Designing a minibinder against a FeoA-like domain

The target was the ferrous iron transporter FeoA-like domain-containing protein from Pleurocapsales.

Target sequence: MLVQTNIKELSMGSVATVVGFDKVYGGYIGKLLAKGLTPGTTFTVLNLTLPGSEIAIMLPEKIVKLSKPEVDALCIEEIKEEEV

Starting minibinder: SRRMRAFRRFLRRIRRAARRAEALGIEIEETTEEDGVSFTFKVVRGRVEYASIRKDGEEFPLPADELN

Computed backbone of the complex, before any changes:
């Protein structure tokens, strides 16, 4: 979708909101939900270069790591700076 | 948000510390805690040696190369 960006295209410190999930990776949606990545959730990117193509992000109440398939399943929209 | 602002403040603090460490010929290592999250960095001779975030007993390293 035009406003959606893959997390891997962001930078450390970028803020984004979960907008949905990619049906191609539907088997990972439950894992993402269990980690707190529900549509509307805001997070900050911490590390895009962890081993195994994992990434670390910061949610309001926790910090989680996402596996490569979870990253591929996650649809997000970047928020520039703080919410205005 | 609040956590995003805390992280951005942390990044700015690292950059300032790197400039000071280089200018003064010292090493700087700091840990600060904000919003239940512990932020740690060490800079040596103007370069970030490591940085990490700790929450709930779990440590998450930051890519030091991206901070230089």
């Amino acid at each position: 979708m035009l406003v959606q960006t893959n997390i891997k295209e962001l930078s450390m410190g970028s803020v984004a909101t979960v907008v949905g999930f990619d049906k191609v990776y539907g088997g990972y949606i439950g894992k993402l939900l269990a980690k707190g990545l529900t549509p509307g959730t805001t997070f900050t990117v911490l590390n895009l270069t962890l081993p195994g193509s994992e990434i670390a992000i910061m949610l309001p109440e926790k910090i989680v790591k996402l596996s490569k398939p979870e990253v591929d399943a996650l649809c997000i929209e970047e928020i520039k700076e703080e919410e205005v | 948000s609040r956590r995003m602002r805390a992280f951005r403040r942390f990044l700015r603090r690292i950059r300032r510390a790197a400039r000071r460490a280089e200018a003064l010929g010292i090493e700087i290592e700091e840990t600060t805690e904000e919003d239940g999250v512990s932020f740690t960095f060490k800079v040596v001779r103007g370069r970030v040696e490591y940085a990490s975030i700790r929450k709930d007993g779990e440590e998450f390293p930051l890519p030091a190369d991206e901070l230089n």

Nothing was measured in a laboratory: the structures were predicted, and every effect was judged by computation.

Round 1. Isoleucine 53 to tyrosine, in the binder's third strand, made the modelled interaction weaker than in the parent sequence, the best design so far. Ile53 had rested against the target's Leu46 and Ile63, whereas the variant could not be placed reliably on the target. A large ring with a polar tip probably suited this hydrophobic spot poorly.

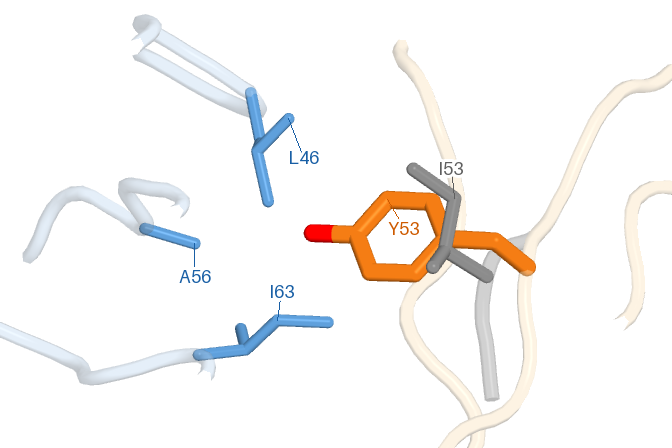
Isoleucine 53 to tyrosine near the target's Leu46, Ala56 and Ile63, with the old side chain gray, the new one orange and target residues blue. These views use one predicted model apiece and draw its polar contacts as dashes; the text follows the consensus of the predictions, so the two can differ.

Round 2. Leucine 62 to threonine, in the loop after the binder's fourth strand, was predicted to bind worse. Leu62 had lain against the target's Met12 and Leu46, and with threonine the binding arrangement became uncertain. The shorter, more polar side chain presumably could not cover those two greasy residues.

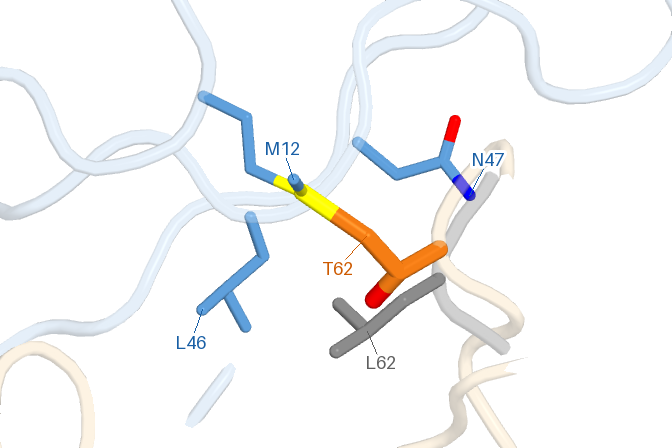
Leucine 62 to threonine, with the target's Met12, Leu46 and Asn47.

Round 3. Arginine 5 to glutamine, in the binder's first helix, left predicted binding about the same. Neither side chain kept up contact with the target, which may be why the charge was dispensable. The binder's Lys55 lost touch with the target's Lys62 at no evident cost. The substitution was not kept.

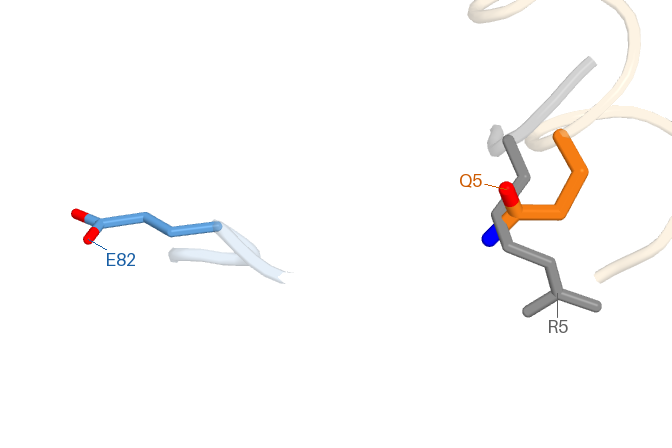
Arginine 5 to glutamine, with the target's Glu82.

Round 4. Arginine 3 to glutamate in the first helix, together with lysine 55 to histidine in the third strand, scored about level with the parent sequence. The binder's Arg3 had touched the target's Met58 and Pro60 and hydrogen-bonded to the backbone of Leu59 and Pro60. Its Lys55 had lain along the target's Glu61, Lys62 and Ile63. The variant's placement was unreliable, so contacts could not explain the tie, and it was weak evidence that either position was tolerant. Neither substitution was kept.

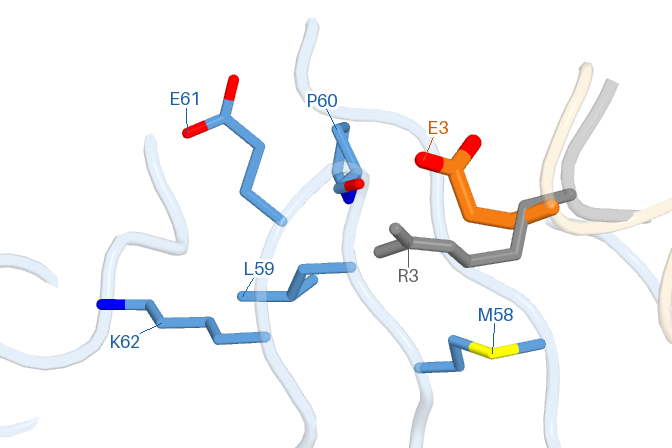
Arginine 3 to glutamate, with the target's stretch from Met58 to Lys62.

Round 5. For isoleucine 53 to phenylalanine, the predicted effect was negative. The binder's contacts with the target's Leu46 and Ile63 again gave way to an uncertain complex. Phenylalanine lacks tyrosine's hydroxyl, so the bulk or flat shape of the ring became the likelier explanation for both losses at this strand position.

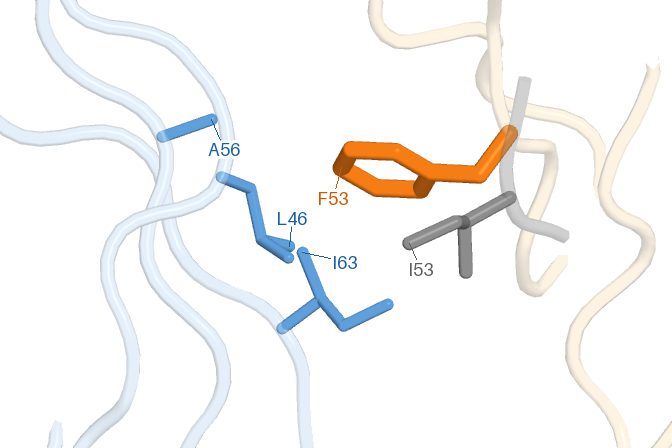
Isoleucine 53 to phenylalanine, with the target's Leu46, Ala56 and Ile63.

Round 6. Proline 61 to glutamine, in the binder's fourth strand, brought a predicted loss. The proline's backbone had formed a hydrogen bond with the target's Asn47, and no dependable arrangement emerged for the variant. Glutamine offers the same backbone carbonyl, so what went missing may have been the ring that held it in position.

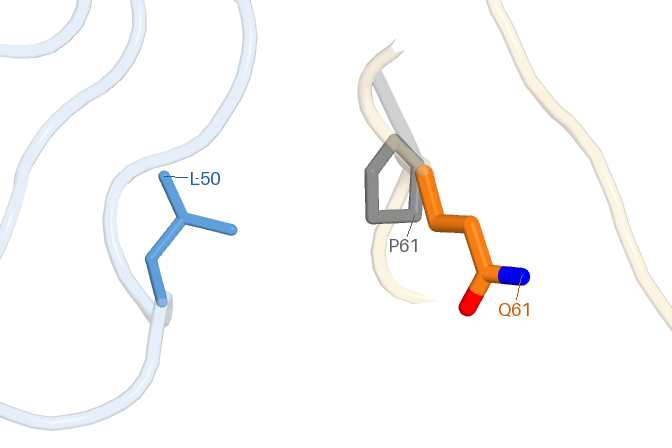
Proline 61 to glutamine, with the target's Leu50.

Round 7. Phenylalanine 39 to tyrosine in the second strand, with lysine 55 to tyrosine in the third, made the modelled interaction stronger. The binder's Tyr39 only grazed the target's Met58, where phenylalanine had made no lasting contact. Its Tyr55 stayed against the target's Lys62 and Ile63 and added a hydrogen bond to the backbone of Glu61, plausibly a good use of a ring with a polar tip.

Elsewhere, the binder's Glu58 formed a salt bridge with the target's Lys65, and its Glu66 met the target's Met12 and hydrogen-bonded to that residue's backbone. The binder's Phe7 and Ile53 lost contact with the target's Gly13 and Ile63, respectively. Neither substitution could take sole credit, and both entered the parent sequence.

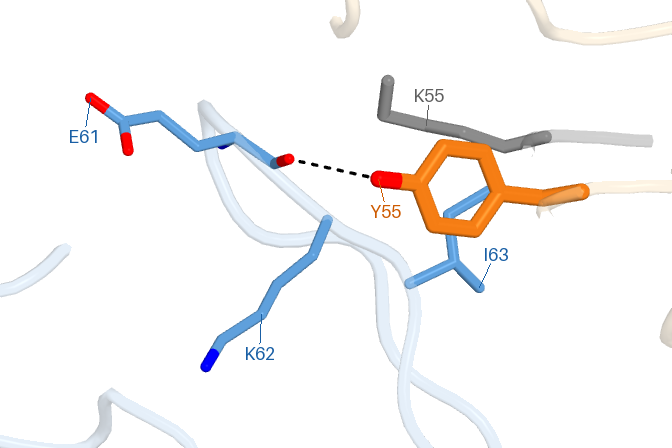
Lysine 55 to tyrosine, with the target's Glu61, Lys62 and Ile63.

Round 8. Aspartate 65 to glutamate, in the binder's final loop, had no appreciable predicted effect. Neither residue engaged the target consistently, so lengthening the side chain while keeping its charge apparently altered little. The parent sequence stayed as it was.

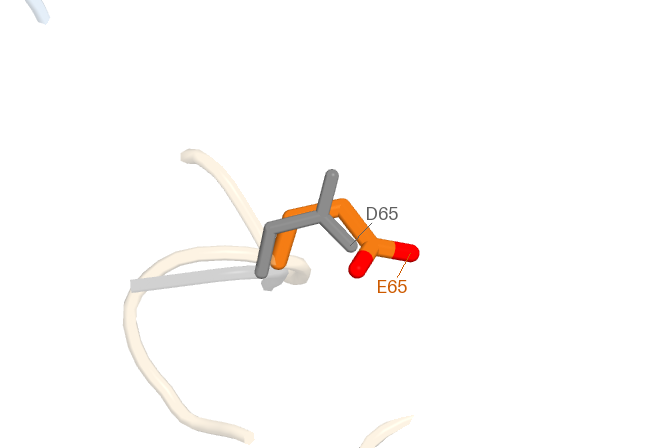
Aspartate 65 to glutamate, with no target residue near enough to be drawn.

Round 9. With leucine 11 to methionine, in the binder's first helix, the modelled interaction was essentially unchanged. Both side chains leaned on the target's Met12, suggesting that either of these similarly sized hydrophobic residues could do the job. Leucine was retained.

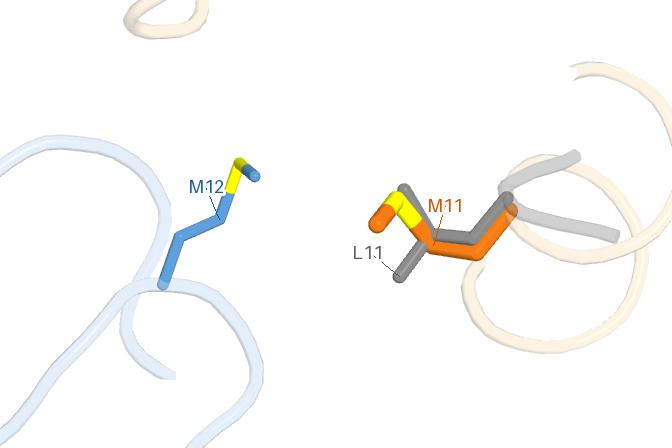
Leucine 11 to methionine, with the target's Met12.

Round 10. Arginine 8 to tyrosine, also in the first helix, was predicted to bind better. The arginine had only brushed the target's Val15, while the tyrosine settled against the target's Gly13 and hydrogen-bonded to its backbone. Glycine has no side chain, which probably left room for a flat ring to approach. The binder's Glu58 also drew closer against the target's Lys65, and the backbone of the binder's Glu59 gained a hydrogen bond to that lysine. Tyr8 was carried forward.

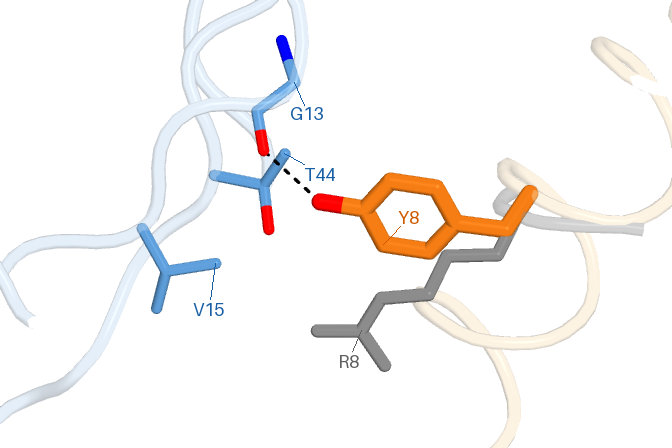
Arginine 8 to tyrosine, with the target's Gly13, Val15 and Thr44.

Round 11. Leucine 62 to alanine scored far below the parent sequence. The binder's loop had reached the target's Met12 and Leu46 through this leucine, and without it the complex could not be modelled with confidence. Alanine is nonpolar but tiny, so this result and the threonine one together suggested a need for hydrophobic bulk.

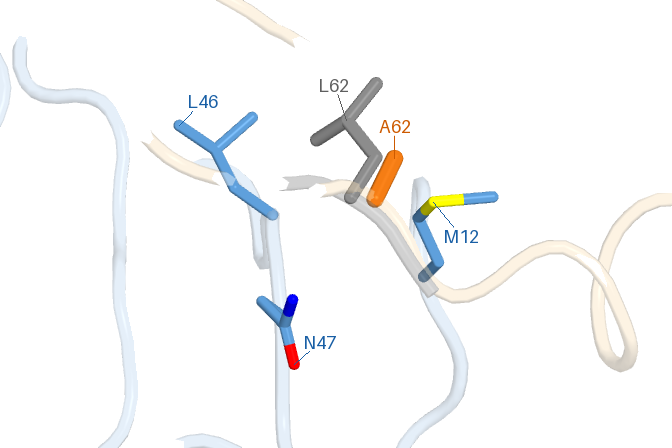
Leucine 62 to alanine, with the target's Met12, Leu46 and Asn47.

Round 12. Serine 1 to tryptophan, at the binder's amino terminus, weakened the modelled interaction. The serine had sat against the target's Pro60, but the tryptophan found no stable partner. The backbone hydrogen bond from the binder's Glu59 to the target's Lys65 also disappeared. The large ring may not have fitted where serine did, though that would not readily explain the second change.

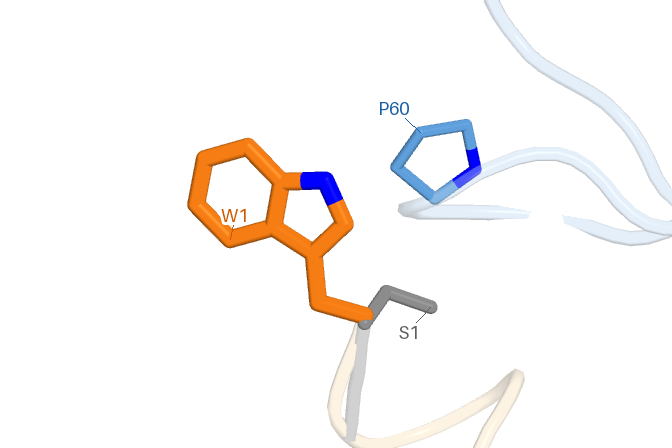
Serine 1 to tryptophan, with the target's Pro60.

Round 13. Proline 61 to phenylalanine produced a large predicted loss. In this parent sequence, the binder's proline touched the target's Leu50 as well as bonding through its backbone to the target's Asn47. The variant had no trustworthy placement. With a polar and an aromatic replacement both disfavored, proline's compact shape and restricted backbone seemed to matter.

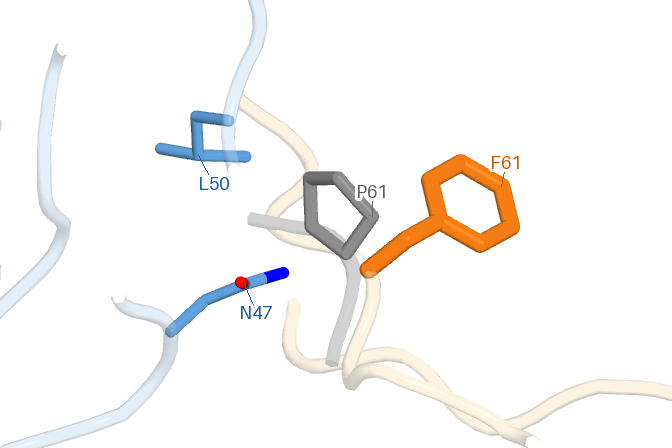
Proline 61 to phenylalanine, with the target's Asn47 and Leu50.

Round 14. Tyrosine 55 to lysine in the third strand, combined with leucine 67 to phenylalanine in the final loop, was predicted to bind much worse. The binder's Phe67 touched the target's Met12, just as leucine had. The restored lysine kept contact with the target's Ile63 but lost Lys62 and the hydrogen bond to the Glu61 backbone. The binder's Val37 also left the target's Ile63, while its Glu58 no longer lay against the target's Lys65 and its Glu59 lost the backbone bond there. These changes pointed toward position 55, but the pairing prevented a firm attribution.

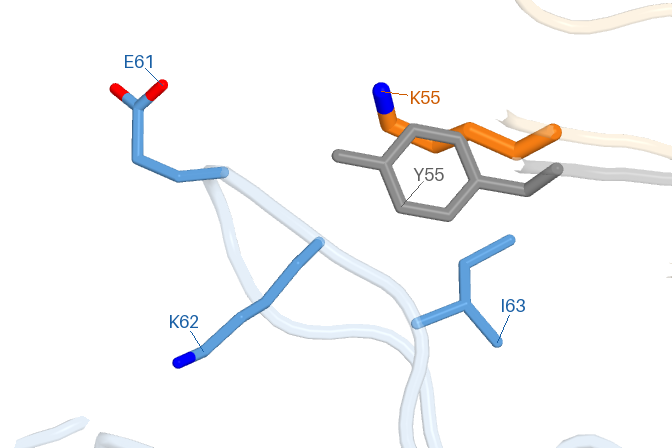
Tyrosine 55 to lysine, with the target's Glu61, Lys62 and Ile63.

Round 15. Tyrosine 55 to methionine, on its own, made the modelled interaction much weaker. Methionine still reached the target's Lys62 and Ile63, but the hydrogen bond to the Glu61 backbone was gone. The binder's Val37, Glu58 and Glu59 lost the same contacts as in the previous round, and Ile53 returning to the target's Ile63 did not compensate. Hydrophobic contact alone seemed insufficient: tyrosine's ring and hydroxyl probably steadied this whole edge of the interface.

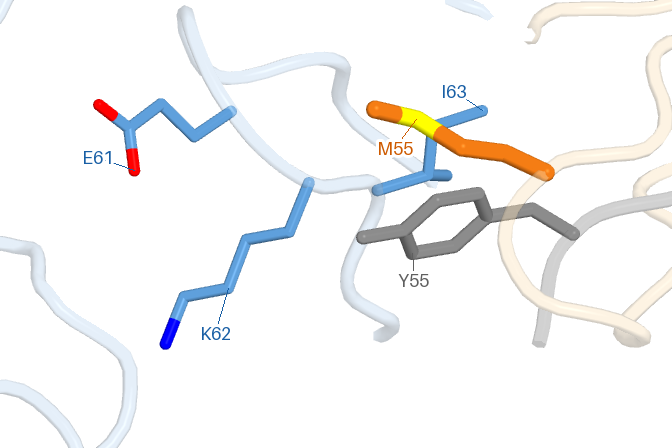
Tyrosine 55 to methionine, with the target's Glu61, Lys62 and Ile63.

Round 16. For glutamate 66 to leucine, in the binder's final loop, the predicted effect was strongly negative. Glutamate had rested on the target's Met12 and hydrogen-bonded to its backbone. Leucine, whose side chain cannot make that bond, only skimmed Met12, and the binder's Leu62 lost contact with it too. The polar link may have held the loop where its hydrophobic residues could work.

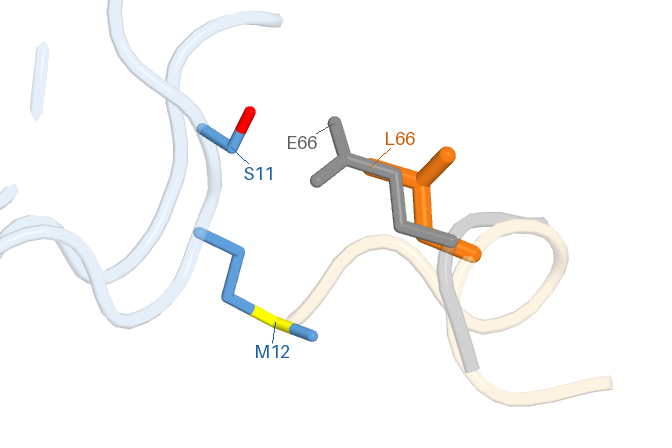
Glutamate 66 to leucine, with the target's Ser11 and Met12.

Round 17. Methionine 4 to glutamate, in the binder's first helix, scored roughly the same as the parent sequence. Methionine had been lying against the target's Thr42, Phe43 and Pro60, while glutamate made only glancing contact with Val15, Thr44 and Met58. The binder's Arg3 also lost a hydrogen bond to the backbone of the target's Glu61. The thinner contacts did not account for the tie, though it suggested that methionine contributed little. The substitution was not kept.

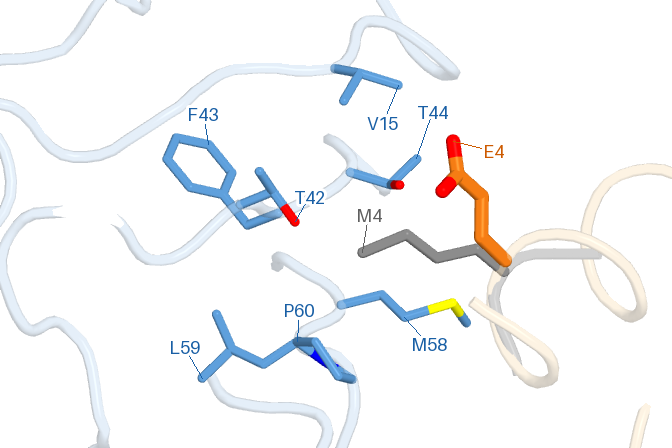
Methionine 4 to glutamate, with target residues including Val15, Thr42, Phe43, Thr44, Met58 and Pro60.

Round 18. Leucine 62 to lysine and glutamate 66 to isoleucine, both in the binder's final loop, together gave a large predicted loss. Leucine had covered the target's Met12 and Leu46, glutamate had bonded to the Met12 backbone, and the variant could not be positioned with any certainty. A charge now replaced a hydrophobic anchor, and a nonpolar side chain replaced a hydrogen-bonding one. Either could have been responsible, given the earlier losses at each position.

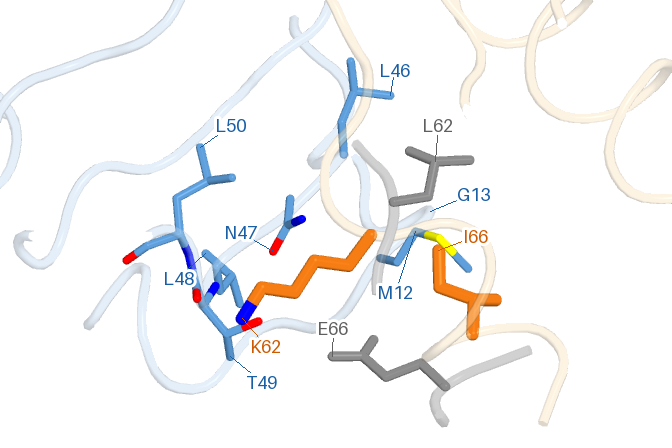
Leucine 62 to lysine and glutamate 66 to isoleucine, laid onto the parent sequence's pose, with target residues including Met12, Gly13, Leu46 and Asn47.

Round 19. Methionine 4 to arginine yielded a predicted gain. In place of methionine's contacts with the target's Thr42, Phe43 and Pro60, arginine lay against Val15 and hydrogen-bonded to Thr44. The binder's Leu11 also regained contact with the target's Met12. Arginine's long stem and polar tip probably suited the neighboring valine and threonine, which the shorter glutamate had only brushed. Arg4 was kept.

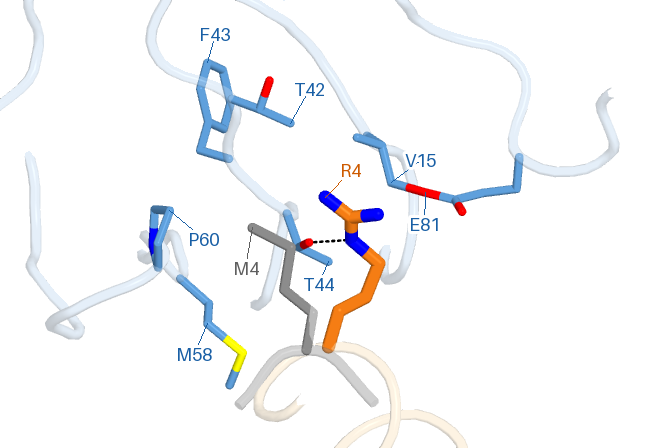
Methionine 4 to arginine, with target residues including Val15, Thr42, Phe43, Thr44 and Pro60.

That variant was the best design overall. It carried Arg4, Tyr8, Tyr39 and Tyr55, scored far above the starting design, and had a confidently predicted interface.

Final sequence: SRRRRAFYRFLRRIRRAARRAEALGIEIEETTEEDGVSYTFKVVRGRVEYASIRYDGEEFPLPADELN

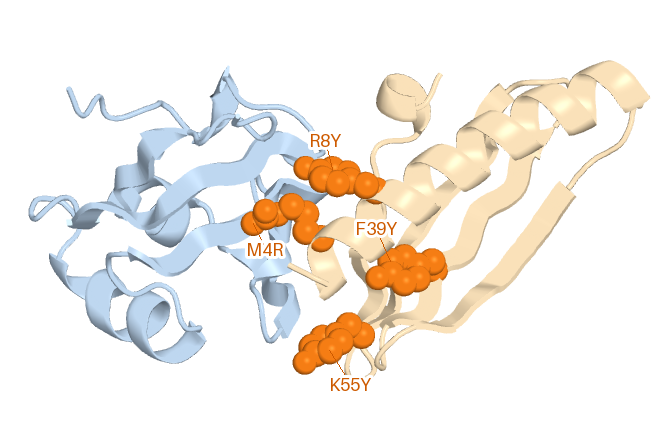
The whole final complex, with the target pale blue, the binder pale orange and the side chains that differ from the start as orange spheres.

Taken together, the predictions favored hydrophobic cover for the target's Met12, Leu46, Met58 and Ile63. On the binder, that meant leucine at 62, isoleucine rather than an aromatic ring at 53, and leucine or methionine at 11. The binder's Phe7, Val37, Phe60, Pro63 and Leu67 also contributed contacts, though none was tested alone. Proline was preferred at binder position 61, beside the target's Asn47 and Leu50.

Around that core, the predictions favored side chains that combined close contact with a hydrogen bond: the binder's Tyr55 to the backbone of the target's Glu61, Tyr8 to that of Gly13, Glu66 to that of Met12, and Arg4 to the target's Thr44. The binder's Arg3 added bonds to the target's backbone at Pro60 and Glu61, and its Glu58 and Glu59 engaged the target's Lys65. The value of the binder's Tyr39 remained unresolved, and the substitutions at its positions 5 and 65, off the interface, made little difference.

The predictions argued against shrinking the binder's Leu62, replacing its Pro61, placing bulky rings at positions 1 or 53, and trading the hydrogen bonds of Tyr55 or Glu66 for purely hydrophobic contact.